Biochemist: What is the target, and where does the antibody sit on it?

Structural biologist: It is a Flavobacterium HicB family antitoxin from a type II toxin-antitoxin system, possibly just one domain. The site spans strands, adjoining loops and one side of a helix.

Biochemist: Here are the sequences, with each chain numbered sequentially rather than by an antibody scheme.

Target: MKIIKIIVEETKDGFTAYADNIEGIYAGGDTLQEVKQSVLNAIRLLKENNTPENVPDVLKGDYQITYS

Starting Fv: VH: EVQLVESGGGLVQPGGSLRLSCAASGFTISSYRMHWVRQAPGKGLEWVAYIRTRRGRIYYADSVKGRFTISADTSKNTAYLQMNSLRAEDTAVYYCARRELFFSAGWPAVDYWGQGTLVTVSS VL: DIQMTQSPSSLSASVGDRVTITCRASQSIISGLAWYQQKPGKAPKLLIYSASNLQSGVPSRFSGSRSGTDFTLTISSLQPEDFATYYCQQSRDLVELTFGQGTKVEIK

Structure prediction before any mutation:
Amino acid sequence: MKIIKIIVEETKDGFTAYADNIEGIYAGGDTLQEVKQSVLNAIRLLKENNTPENVPDVLKGDYQITYS
Amino acid sequence: EVQLVESGGGLVQPGGSLRLSCAASGFTISSYRMHWVRQAPGKGLEWVAYIRTRRGRIYYADSVKGRFTISADTSKNTAYLQMNSLRAEDTAVYYCARRELFFSAGWPAVDYWGQGTLVTVSS
Amino acid sequence: DIQMTQSPSSLSASVGDRVTITCRASQSIISGLAWYQQKPGKAPKLLIYSASNLQSGVPSRFSGSRSGTDFTLTISSLQPEDFATYYCQQSRDLVELTFGQGTKVEIK
């Protein structure tokens, strides 16, 4: 089981999020729930827009997303 | 067919006032971060002001705080910049710009700019 | 406050040259950097967002890269229409837009 660690920051203009070890996972929204949905969308887009060889290894198998 | 059209620029004396407008079409301004960015003749780009109508958020560059007021009328899909106590260093082309509100495909940047409107502050 | 230091301030190049322009952020901005092209009398045009993502409609000779707080715009083979001024802009801050000083690319 691999872990995707999402770092969430509250800003003066909502929330932003990025993955600790995955380039290209960046998300934003006004609420934590919107950010979590945006993160799921970001992961889906990354998989869709890359060849299998370019998908990060952590996304190729079973993984769990954590938010900190 | 996203468009941003600035208007209201002109020649004004120091201490004077002008009101700029940014008419948006092809999108709803309440769904975007709206910015004013200026460029003095022969100089670089300088951020001026920010508005987000959905949450009522407004911010200014230090160089214009207390003198400029950004606002919006969502029923007209138009943003405004009221400029008071104008100074010679405010002379610039003023651009209206937008940036995405929510994002999942990378850190958003300004994807559309207006054509700009020239403000000249001169005695 | 995030400051962007762009270099060089100008350069001269010939059609076909490889051109590189750099920006340094005063603190970490992750991949929150954009590159714009501006021709005289025109508004800026977005080239690269999120450090390395090519904006739709932008030729593939443009690319962006990041190493820590150092960012590079590369034009692999300069074309006549690429003579312009280029700006980096930090986009990590969703409120403030902080621009580099600009790089004018001129015909040699």
């Amino acid at each position: 089981m691999k872990i995707i660690k999402i770092i969430v920051e509250e800003t003066k203009d909502g929330f932003t999020a990025y993955a600790d070890n995955i380039e290209g996972i960046y998300a934003g929204g006004d609420t934590l729930q919107e950010v979590k949905q945006s993160v799921l969308n970001a992961i889906r887009l990354l998989k869709e827009n890359n060849t299998p060889e370019n998908v990060p290894d952590v996304l190729k198998g079973d993984y769990q997303i954590t938010y900190s | 067919e996203v468009q941003l059209v600035e208007s209201g620029g002109g020649l004004v004396q120091p201490g004077g006032s002008l009101r700029l407008s940014c008419a948006a079409s092809g999108f709803t301004i309440s769904s975007y971060r709206m910015h004013w960015v200026r460029q003095a003749p022969g100089k670089g780009l300088e951020w001026v002001a920010y508005i987000r109508t959905r949450r009522g958020r407004i911010y200014y560059a230090d160089s214009v705080k207390g003198r400029f007021t950004i606002s919006a009328d969502t029923s007209k899909n138009t943003a405004y910049l009221q400029m008071n106590s104008l100074r010679a260093e405010d002379t610039a082309v003023y651009y209206c710009a937008r940036r995405e509100l929510f994002f999942s495909a990378g850190w958003p940047a300004v994807d559309y700019w207006g054509q700009g409107t020239l403000v000249t502050v001169s005695s | 406050d995030i400051q962007m230091t762009q270099s060089p301030s100008s350069l001269s190049a010939s059609v076909g040259d490889r051109v590189t322009i750099t920006c340094r952020a005063s603190q970490s901005i992750i991949s929150g950097l954009a590159w714009y092209q501006q021709k005289p009398g025109k508004a800026p045009k977005l080239l690269i967002y999120s450090a390395s993502n090519l904006q739709s409609g932008v030729p593939s000779r443009f690319s962006g890269s990041r190493s820590g707080t150092d960012f590079t715009l590369t034009i692999s083979s300069l074309q006549p229409e690429d003579f312009a001024t280029y700006y980096c802009q930090q986009s990590r801050d969703l409120v403030e837009l902080t621009f580099g000083q600009g790089t004018k690319v001129e015909i040699k």

How do they fit together?

Structural biologist: The complexes are computed models, so every structure and binding outcome is a prediction, not a measurement. VH arginines face the target's loop residues Asp13 and Asp30. The VH CDR3 lies across its strand residues Thr16 and Tyr26 to Gly28, reaching the helix at Asn41. VL meets target Glu9, Lys12, Tyr18 and Glu23. This Fv is our reference until a mutant beats it.

Biochemist: Would VH Arg55Tyr/Gly106Tyr with VL Val95Arg bind less well than the reference?

Structural biologist: Yes, far less well, by prediction. Originally, VH Arg55 forms a salt bridge with target Asp30, VH Gly106 grazes Tyr26, and VL Val95 rests against Lys12 and Asp13. The mutant has no reliable placement, so its contacts are unknown. Losing a charge pair, adding bulk or putting arginine beside a lysine could each contribute.

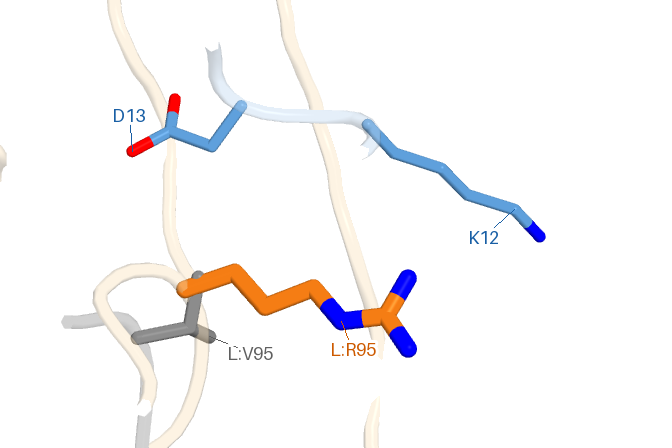
VL Val95Arg beside target Lys12 and Asp13, with the old side chain gray, the new one orange and target residues blue. Here and below, any dashes link polar atoms that lie close in one sampled model; the text counts only contacts that most of the models share.

Biochemist: Would VH Arg33Tyr/Phe103His/Trp107Ile make the binder better?

Structural biologist: Probably not; it looks much worse. VH Arg33 normally pairs with target Asp13, Phe103 covers Tyr26 to Gly28, and Trp107 lies on Thr16 and Tyr26. Again the model settles on no trustworthy arrangement. I suspect that removing a salt bridge and shrinking both aromatics takes away too much, but I can't apportion the loss.

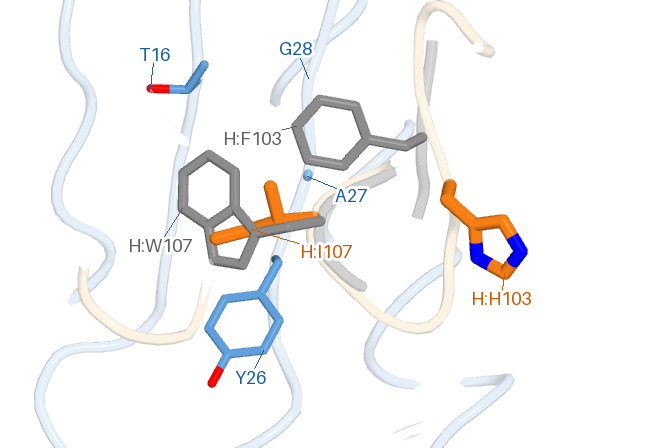
VH Phe103His/Trp107Ile laid onto the earlier pose, with target Thr16, Tyr26, Ala27 and Gly28.

Biochemist: Can you tell me whether VH Arg54Tyr/Phe102Tyr with VL Val95Gln damages the interface?

Structural biologist: Yes, binding likely suffers. VH Tyr54 touches target Asp30 but cannot replace arginine's salt bridge. VH Tyr102 keeps phenylalanine's contacts with Gly29 and Asp30 and adds a hydrogen bond to Asp30. VL Gln95 only brushes Lys12 and Asp13, and VH Arg57 stops nestling against Asp13. The new bond apparently doesn't cover those losses.

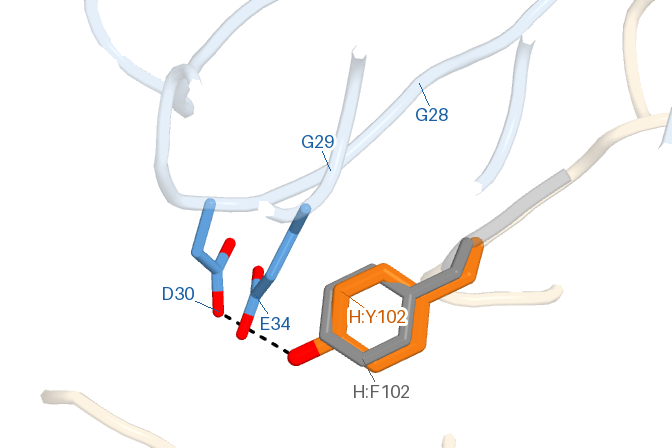
VH Phe102Tyr near target Gly29, Asp30 and Glu34.

Biochemist: If VH Phe102Ile with VL Ser50Arg were adopted, would it be worth keeping?

Structural biologist: No, predicted binding declines. VH Ile102 only skims the area where the ring lay against target Gly29 and Asp30. VL Arg50 finds no lasting partner, where serine grazed Tyr26. Elsewhere in VH, Arg52 closes on Asp13 and Gly106 gains a backbone hydrogen bond to Tyr26, but Arg57 loses Asp13 and Trp107 loses Thr16. A flat ring may suit that glycine surface better, though two mutations are involved.

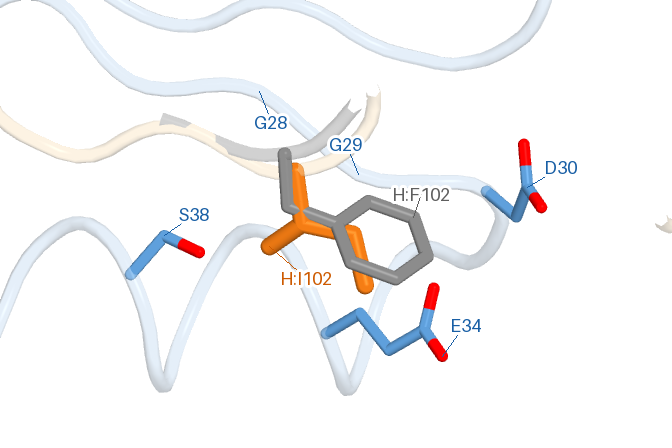
VH Phe102Ile with target Gly28, Gly29, Asp30, Glu34 and Ser38.

Biochemist: Does VH Phe103Tyr improve binding, or is it a liability?

Structural biologist: It's a predicted liability. The ring still covers target Tyr26 to Gly28, the backbone hydrogen bond to Gly28 survives, and a new one reaches the Ala27 backbone. Those contacts don't explain the decline. Perhaps burying the hydroxyl costs more in lost hydration than it recovers.

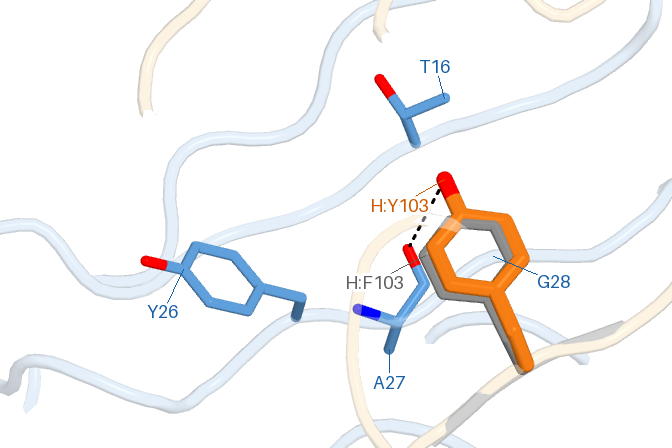
VH Phe103Tyr with target Thr16, Tyr26, Ala27 and Gly28.

Biochemist: Would the VL Ile30His mutant bind less well than the reference?

Structural biologist: No, about as well, in the model. Isoleucine leans on target Tyr18; histidine reaches both Tyr18 and Tyr26, while VL Ser31 loses its hydrogen bond to Tyr26. That looks like an even trade, and the reference stays.

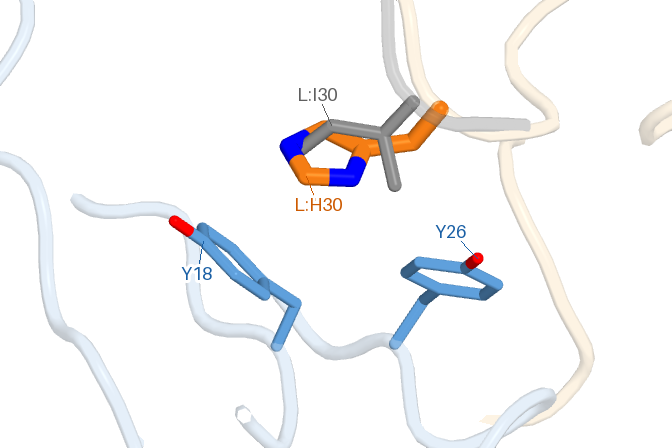
VL Ile30His beside target Tyr18 and Tyr26.

Biochemist: Would VL Val95Gly make it better?

Structural biologist: Probably not; it looks worse. Valine fits against target Lys12 and Asp13, whereas glycine retains only a faint touch on Asp13. With this mutation isolated, I infer that the compact side chain usefully fills space beside that loop.

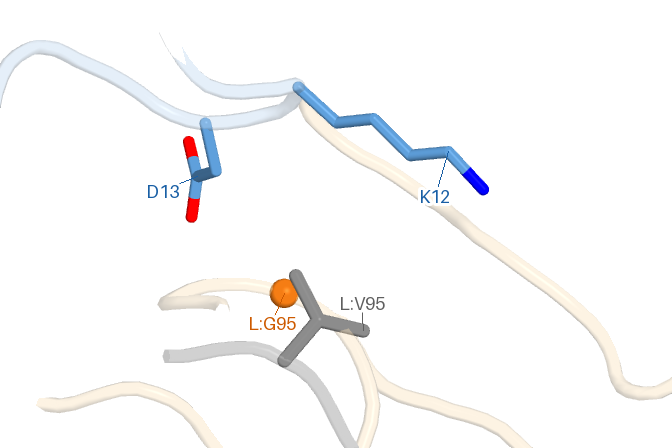
VL Val95Gly beside target Lys12 and Asp13.

Biochemist: Does VH Glu100Asp with VL Ser31Gly damage the interface?

Structural biologist: No, it likely benefits binding, and this mutant becomes the reference. VH residue 100 has no persistent target contact in either form. VL Gly31 gives up serine's hydrogen bonds to target Glu23 and Tyr26 and now just grazes Tyr26. The contacts don't account for the gain; either mutation might let its loop settle more comfortably.

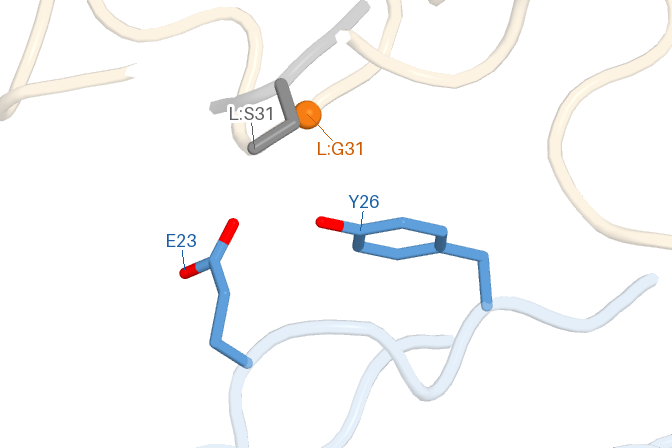
VL Ser31Gly near target Glu23 and Tyr26.

Biochemist: Would VH Arg57Gln/Tyr59Leu with VL Asp93Glu be worth keeping?

Structural biologist: No, modelled binding falls. VH Gln57 still touches target Asp13 but lacks arginine's salt bridges to Asp13 and Asp30. VH Leu59 loses tyrosine's backbone hydrogen bond and close fit with Lys12, and VL Glu93 loses a marginal Lys12 contact. VH Trp107 gains hydrogen bonds to the Ala17 and Ala27 backbones, while Phe103 leaves Tyr26. A weaker hold on the charged loops is a plausible cause.

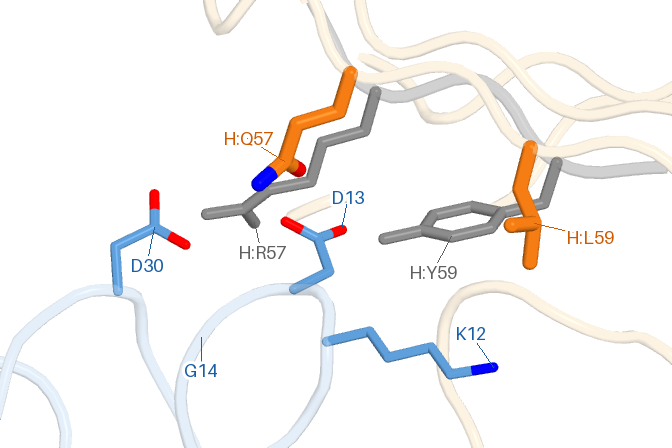
VH Arg57Gln/Tyr59Leu with target Lys12, Asp13 and Asp30.

Biochemist: Is VL Gly32Ala an improvement or a liability?

Structural biologist: It improves predicted binding, so we carry it forward. Neither residue makes steady contact with the target. Elsewhere, VL Asp93 gains a backbone hydrogen bond to target Thr11, and VL Val95 eases off Asp13. The benefit is presumably indirect: alanine restricts the backbone more than glycine and may steady the VL CDR1.

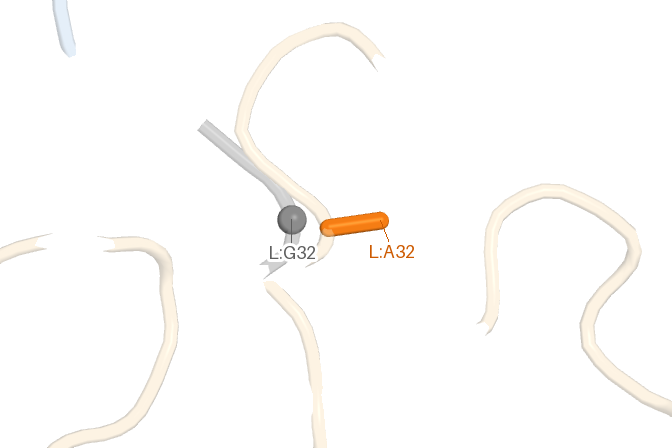
VL Gly32Ala, with no target residue close enough to be drawn.

Biochemist: Would VH Ser104Asn/Ala109Gly with VL Arg92Lys bind less well than that reference?

Structural biologist: No, it is expected to bind better, and it becomes the reference. VH Ser104 by now only grazes target Leu45; asparagine settles against both Asn41 and Leu45. VL Lys92 preserves the salt bridge to Glu9, and VH residue 109 stays out of contact. Elsewhere in VL, Gly31 gains a backbone hydrogen bond to Tyr26 and Val95 regains Asp13, while Asp93 loses its Thr11 bond and Glu96 a salt bridge to Lys12. The closer helix contact may help, but the three mutations share the credit.

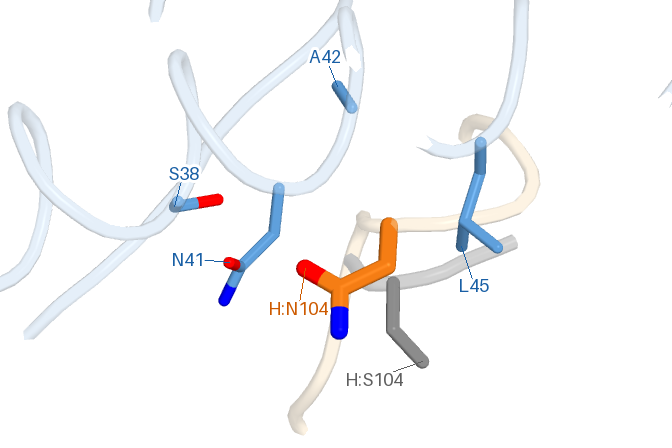
VH Ser104Asn with target Ser38, Asn41, Ala42 and Leu45.

Biochemist: Would VH Asn104Val make the binder better?

Structural biologist: Probably not; it looks worse. Valine loses target Asn41 and hardly reaches Leu45. VL Gly31 also loses its bond to Tyr26, although VL Asp93 gains a salt bridge to Lys12. A short, branched, nonpolar side chain seems a poorer match for this partly polar patch.

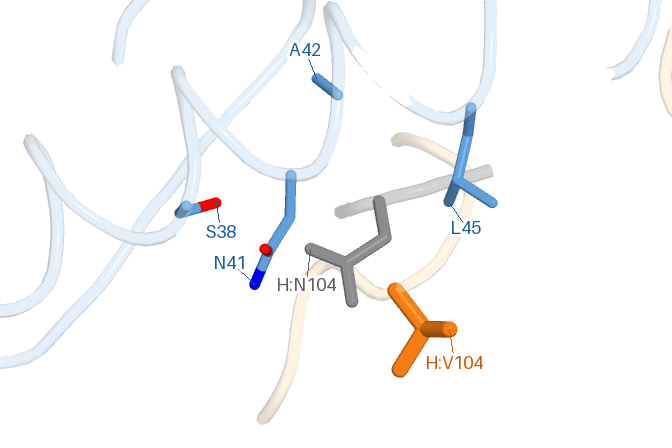
VH Asn104Val with target Ser38, Asn41, Ala42 and Leu45.

Biochemist: Can you say whether VH Ala105Ile harms the interface?

Structural biologist: It seems not to; binding likely holds. Alanine and isoleucine both just brush target Leu45, so the extra carbons appear to add little. We keep alanine.

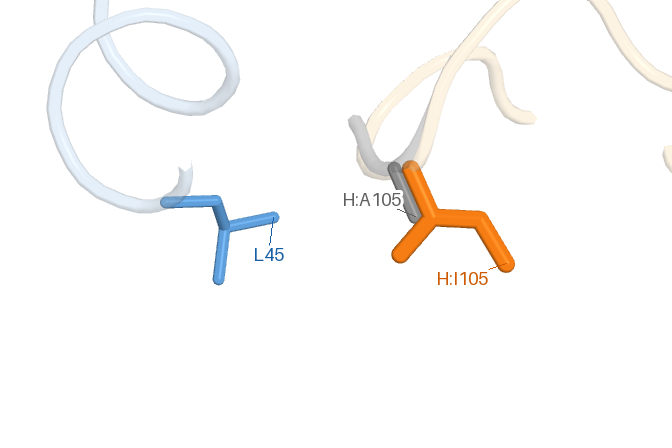
VH Ala105Ile near target Leu45.

Biochemist: If we adopted VH Arg52Glu/Arg57Tyr/Asn104Asp, would it be worth keeping?

Structural biologist: No, predicted binding drops sharply, and the Fv takes a different pose. Both arginines had bridged target Asp13 and Asp30, and Asn104 had met the helix. Now VH Glu52 and Asp104 have no stable partners, while VH Tyr57 lands on Gly24 and Leu46 and hydrogen bonds to the Glu23 backbone. Losing two positive charges and adding two negative ones probably disfavors this acidic site, though no mutation is isolated.

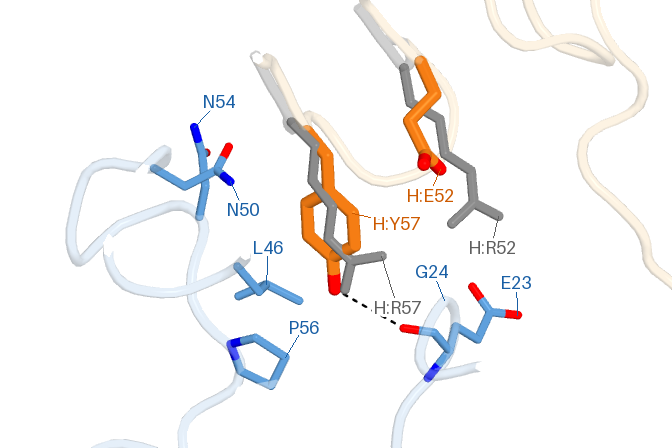
VH Arg57Tyr/Arg52Glu, with the old binder laid onto the new pose, near target Glu23, Gly24 and Leu46.

Biochemist: Does VH Asn104Trp help binding, or is it a liability?

Structural biologist: It's a liability in the model. Despite its size, tryptophan only skims target Leu45 and loses Asn41, and the VL Gly31 bond to Tyr26 disappears. The ring may be too large to sit where asparagine does.

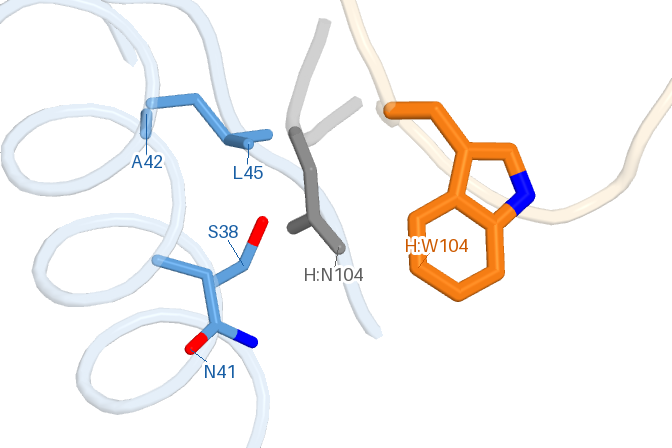
VH Asn104Trp with target Ser38, Asn41, Ala42 and Leu45.

Biochemist: Would VH Asn104Phe bind less well than the reference?

Structural biologist: Yes, it is predicted to bind less well. Phenylalanine does lie against target Leu45, but the Asn41 contact and the VL Gly31 bond to Tyr26 are lost, as with valine and tryptophan. That suggests hydrophobic contact with Leu45 can't replace asparagine's overall fit.

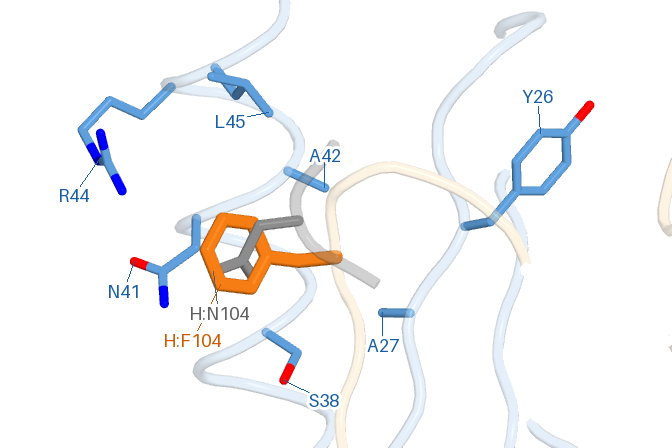
VH Asn104Phe with target Tyr26, Asn41, Ala42 and Leu45.

Biochemist: Which design comes out best overall?

Structural biologist: The one carrying VH Glu100Asp/Ser104Asn/Ala109Gly and VL Ser31Gly/Gly32Ala/Arg92Lys. Its interface is confidently modelled, and it is predicted to bind far better than the starting Fv.

Final Fv: VH: EVQLVESGGGLVQPGGSLRLSCAASGFTISSYRMHWVRQAPGKGLEWVAYIRTRRGRIYYADSVKGRFTISADTSKNTAYLQMNSLRAEDTAVYYCARRDLFFNAGWPGVDYWGQGTLVTVSS VL: DIQMTQSPSSLSASVGDRVTITCRASQSIIGALAWYQQKPGKAPKLLIYSASNLQSGVPSRFSGSRSGTDFTLTISSLQPEDFATYYCQQSKDLVELTFGQGTKVEIK

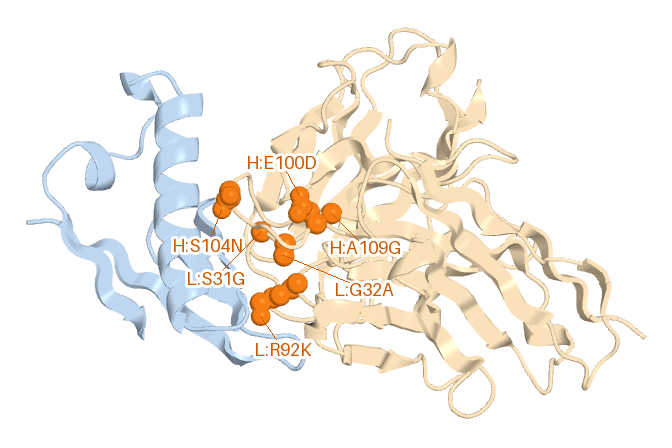
The whole final complex, with the target pale blue, the binder pale orange and side chains that differ from the start as orange spheres.

Biochemist: So what does this target want from a binder?

Structural biologist: The predictions favor positive charge facing its acids: VH Arg33, Arg52, Arg55 and Arg57 around target Asp13 and Asp30, VL Lys92 at Glu9, and VL framework Arg66 at Glu23. VH Tyr50 and Tyr59 add hydrogen bonds to Asp13 and the Lys12 backbone.

Over the strands, they favor hydrophobic cover from VH Phe103 and Trp107 and VL Leu94, with isoleucine or histidine at VL 30. Compact VL Val95 suits the Lys12 loop, and modest, neutral, polar VH Asn104 suits the helix. Small residues work at VL 31 and 32, where Ala32 helps without steady contact.

They argue against tyrosine at VH 103, glycine at VL 95, and valine or the bulky phenylalanine and tryptophan at VH 104. Removing the VH arginines also looks costly, although that evidence comes only from combined mutations.